Nanobody variants against an abasic site processing protein

Target, the abasic site processing protein from Hyphomicrobiales: MHIGRLGVENRCVVPWTSFAEPDPNGQFTGGPVPNAWFAINEERPLAWFAGIYVPQWESVRKVRDGLETLDLYGFLTTEPNGVVAPVHQKAMPVILTTQDEVDRWLTEDWQSAKDLQRPLPDNLLTRVSAI

Starting nanobody, numbered sequentially along the chain: QVQLVESGGALVQPGGSLRLSCAASGFTSSGLAYSWYRQAPGKEREWVAAITTSGGRTSYEDSVKGRFTISRDDARNTVYLQMNSLKPEDTAVYYCARLSLVGDITRRYWGQGTQVTVSS

Computed backbone of the complex, before any changes:
Amino acid sequence: MHIGRLGVENRCVVPWTSFAEPDPNGQFTGGPVPNAWFAINEERPLAWFAGIYVPQWESVRKVRDGLETLDLYGFLTTEPNGVVAPVHQKAMPVILTTQDEVDRWLTEDWQSAKDLQRPLPDNLLTRVSAI
Amino acid sequence: QVQLVESGGALVQPGGSLRLSCAASGFTSSGLAYSWYRQAPGKEREWVAAITTSGGRTSYEDSVKGRFTISRDDARNTVYLQMNSLKPEDTAVYYCARLSLVGDITRRYWGQGTQVTVSS
């Protein structure tokens, strides 16, 4: 958890229509770990992860190496819901599904925004085929 | 091609007011959010205020709450910072920033800054 980076100035969102987690339960002996894929539903509408980044706009690296911008992304995580837990039991990303949630993540102080740190309800996430 | 241009910085007495403007041009979408940052001599740049482009939700750093107001004029593609009850510690170069999605990544764009000086 990046507690010192939870301020509004460090927040972003990462758009997606589907995402994957490694699924060891689908692995054949001697084969690679396959991916499990998830989306809001079969129509794969747009959703977002609650992101945190540390932009390097005036870093020491810019002074030595010339002007350069480096965006780093981390995701706020929560306990997995009933859809993700069978695949990845430790955590899932915090998912935002409405413009209001996105706006809250981008603007509210942490005391208010921390209520967004919760698993997405099971009925709002579906396991889907890989694209 | 994309550009943010700040204006309105000035020398002002303590207790005075200023309104900063940030004019955006060349962007193909409304973006995610606008922010104001400031940088005093010898200090790191710090966040001041933010406003979302969709819902108009605002947020402020604690030291400016109640004194500063961020707002948007969509028709003019301009963001404002109304600064009241100015103090010497508000002296800084003020930068406008815009958070946008470019493809599937988030990018922050910066203006060149406008100087605010609060001095008697």

All structures and outcomes here are computed predictions, not measurements, and real binding may differ.

1. The first variant combined T52H, S54N and R108F. In CDR2, T52 and S54 rested on target D103 and Q99, while R108 in CDR3 hydrogen-bonded to target Y53 and the E9 backbone. With these changes the predicted grip was far worse, so the starting nanobody remained the working design. No reliable pose emerged, though phenylalanine could not have kept arginine's hydrogen bonds.

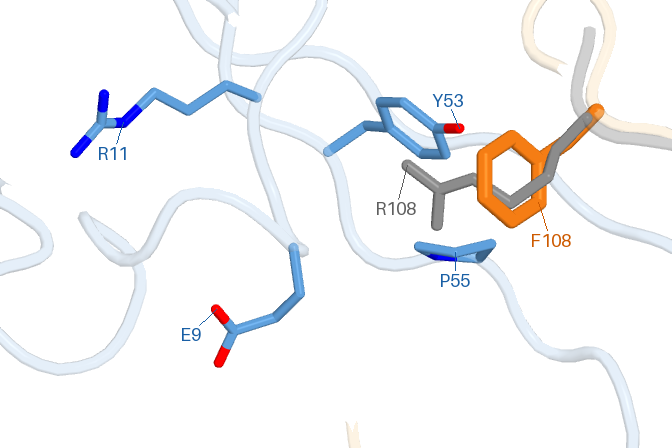
R108F laid onto the earlier pose, with the old side chain gray, the new one orange, and target E9, R11, Y53 and P55 blue. Only one of the repeated predictions is pictured each time, with dashes for its possible hydrogen bonds; the text counts only contacts that most of the models share.

2. L101W replaced a CDR3 leucine lying against target P15. Predicted binding was far weaker than the working design's, and the change was dropped. The complex was poorly defined; tryptophan was probably too bulky for this spot.

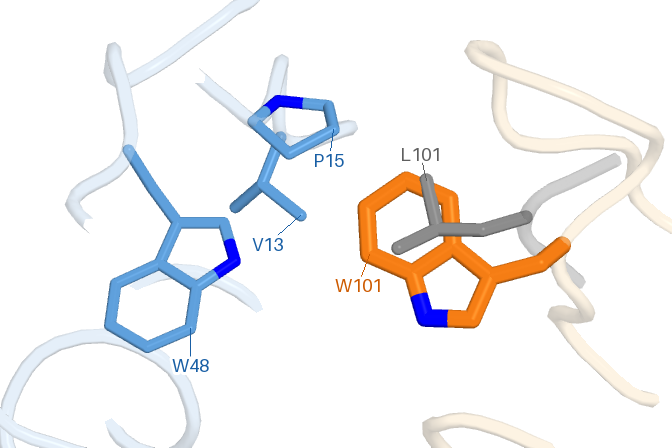
L101W beside target V13, P15 and W48.

3. S54T, R57G and R107G came together. S54 touched target Q99, R107 grazed target D71, and R57 in CDR2 lay across target D103, R104 and T107, forming salt bridges with D100 and E108. The set was predicted to strongly disfavor complex formation and was discarded. No dependable pose remained, plausibly because glycine gave up both bridges.

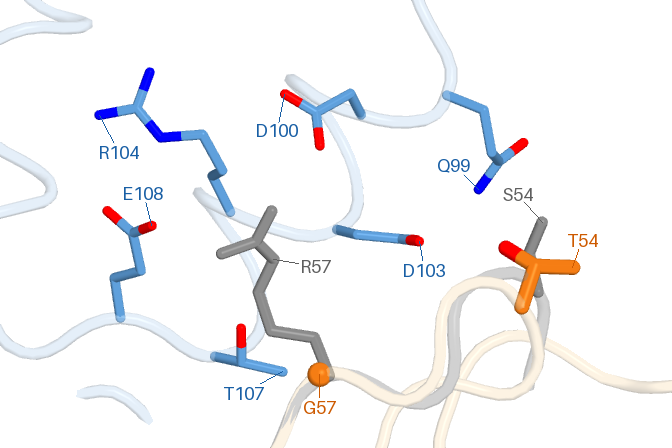
R57G and S54T laid onto the earlier pose, near target Q99, D100, D103 and E108.

4. T58V and I105L altered residues that brushed target T107 and Y73, while R108W replaced the arginine bonded to target E9 and Y53. The variant was classed as sharply reducing predicted affinity and set aside. Its placement was uncertain, and I would suspect the loss of the arginine first.

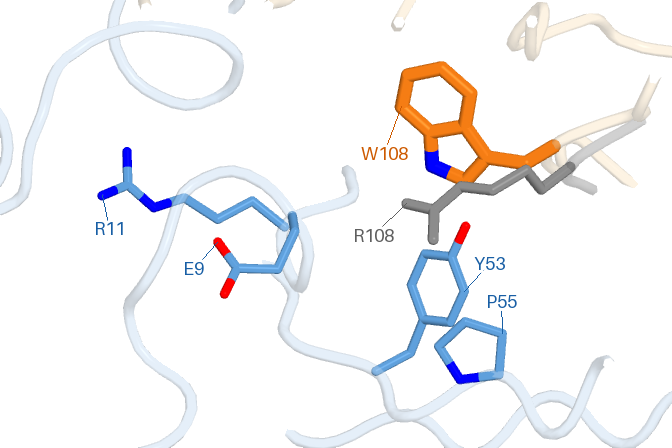
R108W on the earlier pose, with target E9, R11, Y53 and P55.

5. D104G removed an aspartate skimming target P15, and R108Y put tyrosine at the contact with target E9 and Y53. The modelled grip was far worse, and the pair was dropped. There was no trustworthy pose; tyrosine can donate a hydrogen bond, but may have lacked the flexibility or charge needed here.

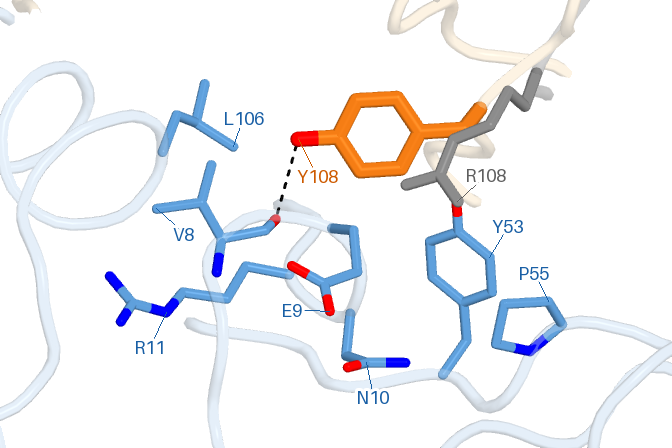
R108Y among target E9, R11, Y53 and L106.

6. L32G, T52H and D104I changed a CDR1 leucine resting on target V13, the threonine against target D103 and the aspartate near target P15. Expected binding fell far below that of the working design, which was retained. The binder could not be placed reliably. Lost packing at 32 or crowding at 52 could each have contributed.

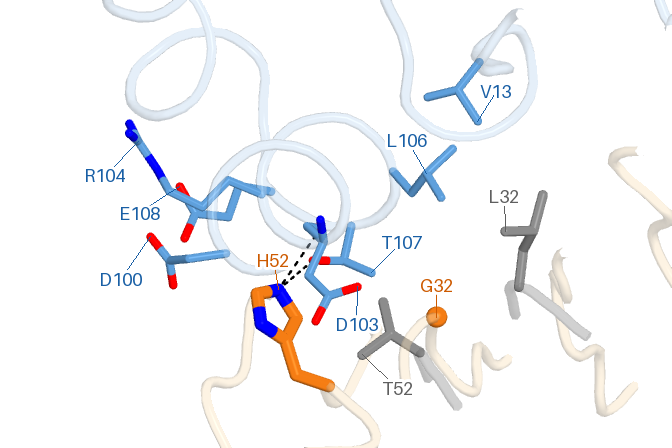
T52H and L32G with target V13, D103, L106 and T107.

7. Next came L32V, G55Y and T58I. L32 touched target V13, the G55 backbone hydrogen-bonded to target D103, and T58 grazed target T107. Complex formation was predicted to be much less favorable, and none was kept. No clear pose emerged; perhaps tyrosine did not fit where CDR2 met the target helix.

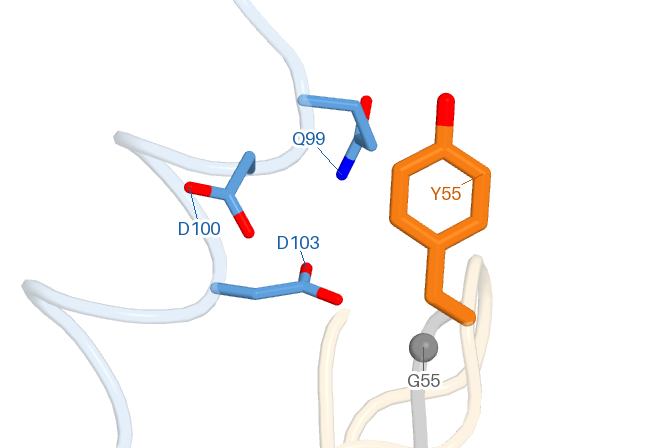
G55Y near target Q99, D100 and D103.

8. A33L enlarged a CDR1 alanine that had no consistent contact with the target. It was predicted to enhance affinity, and this variant became the working design. L33 packed against target L106, suggesting that the longer side chain buried hydrophobic surface that alanine could not reach.

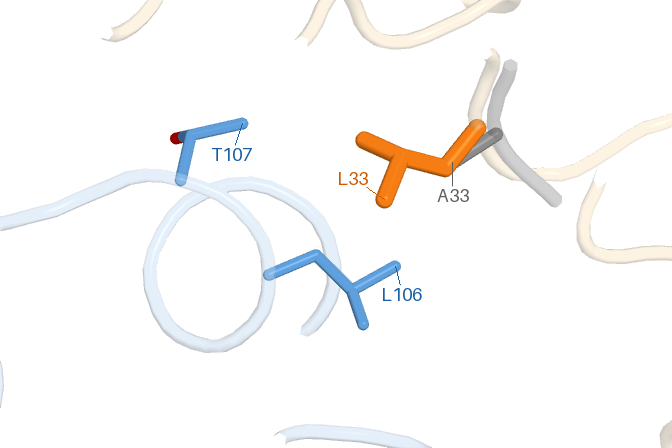
A33L beside target L106 and T107.

9. G55S and D104G changed residues that now only brushed target D103 and P15, respectively. With both, the binder was predicted to grip better, and they were carried forward. S55 hydrogen-bonded to target D103, while G104 still skimmed P15. The pose shifted, costing the packing of L101 on target W48 and T106 on target V13. A hydroxyl suits a carboxylate, so the new bond may explain the gain, but neither change was tested alone.

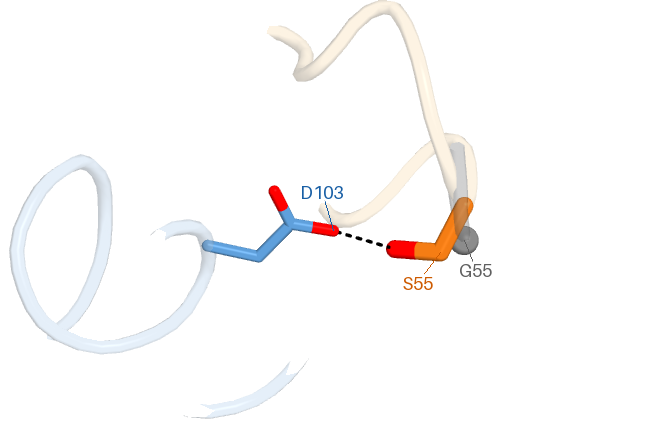
G55S beside target D103.

10. L32D, L101Y and R108Y replaced residues lying against target W48, P15 and Y53, respectively. Computed binding was far weaker than the working design's, and the set was rejected. The pose was unreliable. A charge against tryptophan, extra bulk at 101 and the missing arginine were all plausible liabilities.

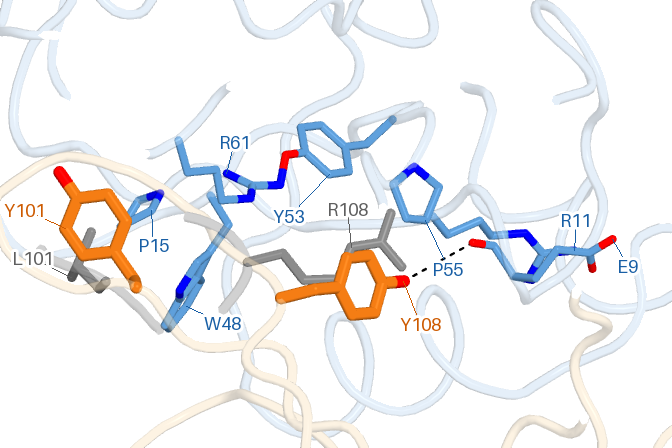
R108Y and L101Y with target E9, P15, W48 and Y53.

11. T53I changed a CDR2 residue with no regular target contact, and R107Y removed an arginine now salt-bridged to target E68. The pair was predicted to disfavor complex formation and was not kept. In a shifted pose, I53 still found no partner and Y107 leaned on target L67. That packing may not have repaid the lost bridge.

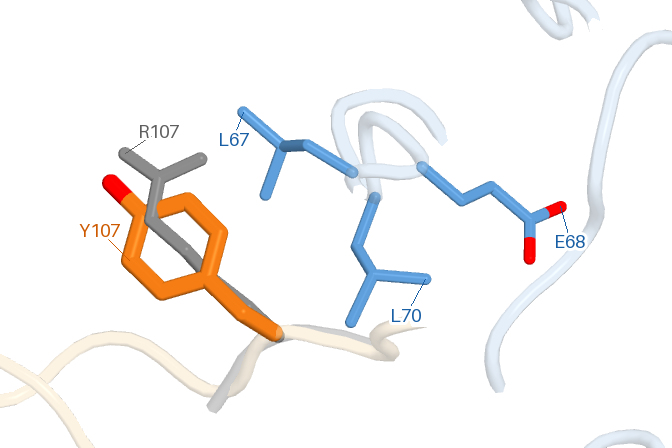
R107Y near target L67, E68 and L70.

12. S59R, R107S and R108L altered three polar contacts: S59 with the target T107 backbone, R107 with target E68, and R108 with target Y53. The prediction was a large loss of affinity, and the variant was discarded. No credible pose remained, possibly because CDR2 and CDR3 lost anchors together.

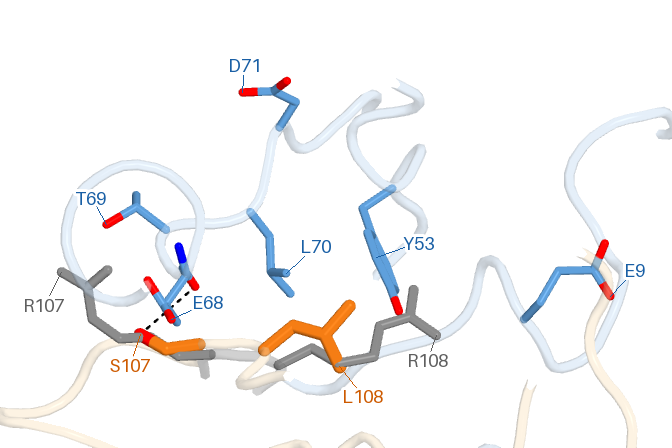
R108L and R107S with target E9, Y53, E68 and D71.

13. L33F put an aromatic ring in place of the leucine against target L106. The predicted grip was far worse, so leucine stayed. The complex was ill defined, but with alanine apparently too short, phenylalanine was probably too large or rigid.

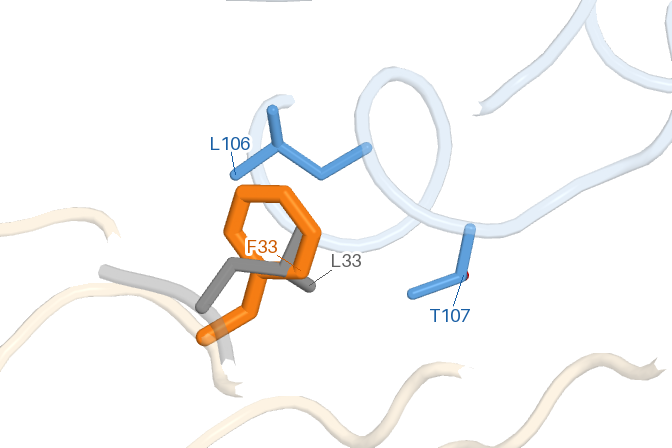
L33F beside target L106 and T107.

14. R57D reversed the charge bridging target D100 and E108, L99Y enlarged a residue grazing target C12 and L106, and R108K altered the contact with target Y53. Modelled binding was far below that of the working design, which stood. No pose could be trusted. Repulsion between D57 and the target's acids was a likely contributor.

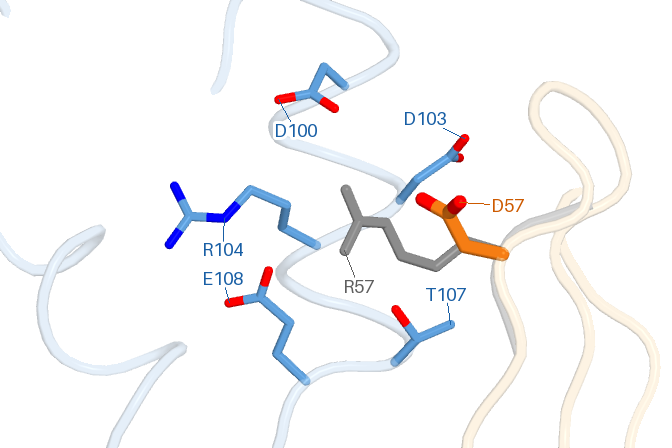
R57D laid onto the earlier pose, near target D100, D103, R104 and E108.

15. L33A shortened the leucine on target L106, while G104S and I105L changed two CDR3 residues skimming target P15. Together they were predicted to strongly disfavor the complex and were dropped. The pose shifted: A33 had no stable contact, S104 grazed target V14 and P15, L105 grazed target Y73, and T106 regained its packing on target V13. Given the effect of A33L alone, losing that leucine probably mattered most.

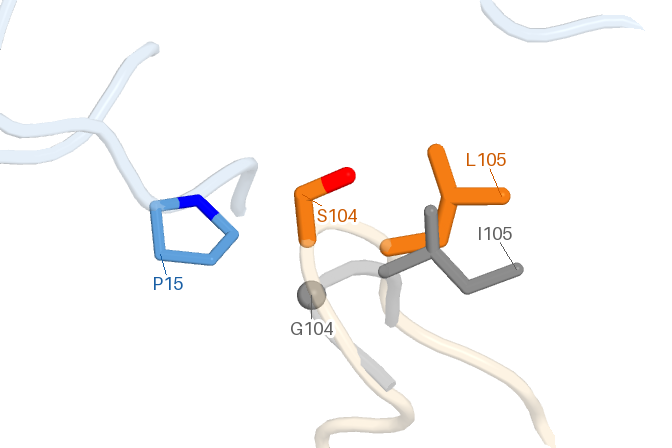
G104S and I105L near target P15.

16. L101V trimmed the leucine against target P15, and G104S and I105G changed the two residues lightly touching that proline. The variant was predicted to enhance affinity and became the working design. In a shifted pose, V101 packed on target P15 and W48, while S104 and G105 made only glancing contacts. R57 gained a hydrogen bond to target T107 and packing on E108, and R108 recovered its bond to the target E9 backbone. A slimmer CDR3 may have seated better, though no single change can take the credit.

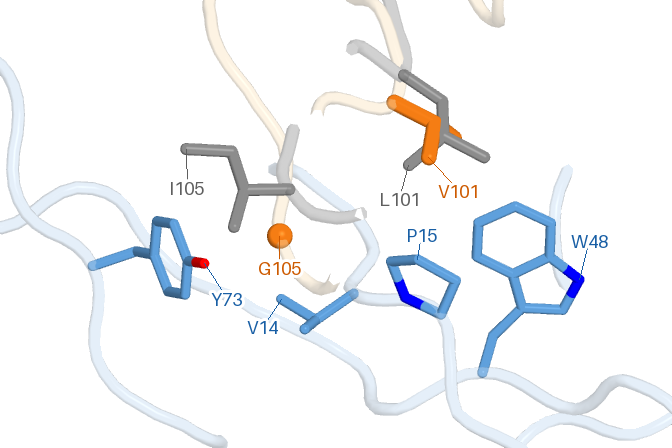
L101V and I105G with target V14, P15, W48 and Y73.

17. T52H, R57Y and T106M replaced the threonine on target D103, the arginine bridging target D100 and E108, and the threonine hydrogen-bonded to the target V13 backbone. The expected grip was far worse, and the set was rejected. With no dependable pose, I can only suspect the loss of polar contacts in both loops.

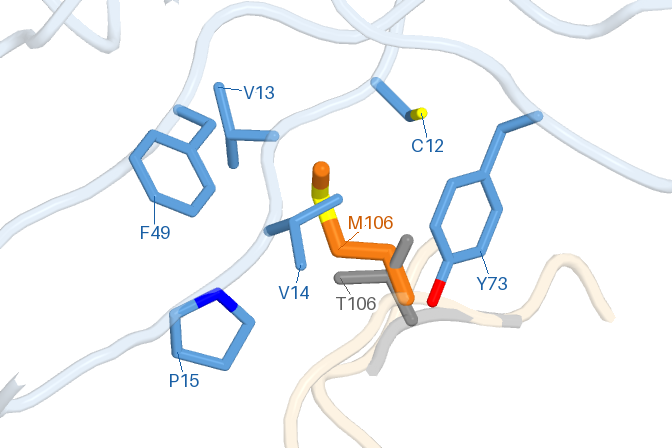
T106M on the earlier pose, with target V13, V14, P15 and Y73.

18. R57L changed only the arginine that bridged target D100 and E108 and hydrogen-bonded to T107. Predicted binding was lower than the working design's, so arginine stayed. L57 retained only the packing on target D103, and R108 lost a salt bridge with target D71. Arginine's polar contacts apparently outweighed any repulsion from nearby target R104.

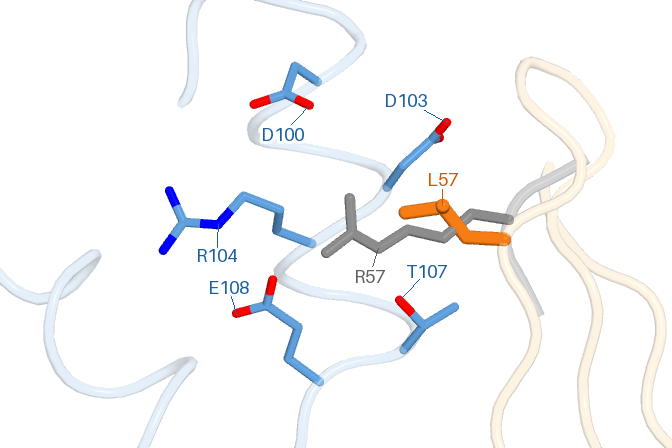
R57L among target D100, D103, R104, T107 and E108.

The best design was variant 16, carrying A33L, G55S, L101V, D104S and I105G relative to the start. It was predicted to bind far better than the starting nanobody, with moderate confidence in the modelled interface.

Final sequence: QVQLVESGGALVQPGGSLRLSCAASGFTSSGLLYSWYRQAPGKEREWVAAITTSSGRTSYEDSVKGRFTISRDDARNTVYLQMNSLKPEDTAVYYCARLSVVGSGTRRYWGQGTQVTVSS

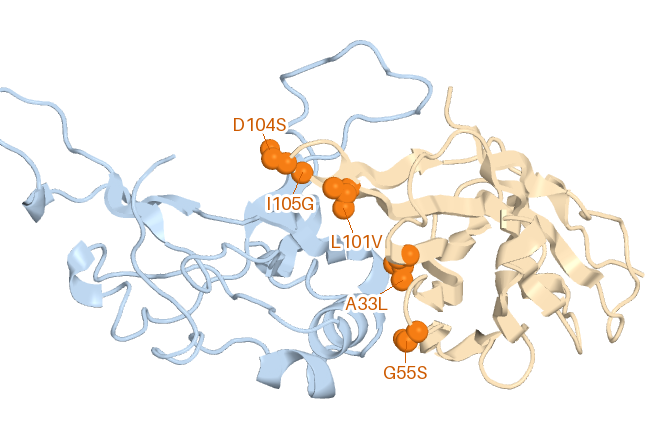
The whole final complex, with the target pale blue, the binder pale orange, and side chains that differ from the start as orange spheres.

The predictions favor a polar CDR2 against the target's acidic stretch from Q99 to E108. Binder R57 bridges target D100 and E108, and the small hydroxyl residues T52, S54, S55 and S59 meet target Q99, D103 and T107. For the hydrophobic contacts they favor medium aliphatic side chains: L33 on target L106, L32 on target V13 and W48, L99 on target C12 and Y53, and V101 on target P15 and W48. Small residues are accommodated at binder 104 and 105. Binder T106 holds the target V13 backbone, R108 engages target E9, Y53 and D71, and framework Y37 and W47 sit against target E9.

The clearest things to avoid are phenylalanine at binder position 33, tryptophan at 101 and trading R57 for leucine, since each lowered predicted binding on its own. Every variant that replaced R108 or carried T52H also fared far worse, but always alongside other changes, so those warnings are less certain.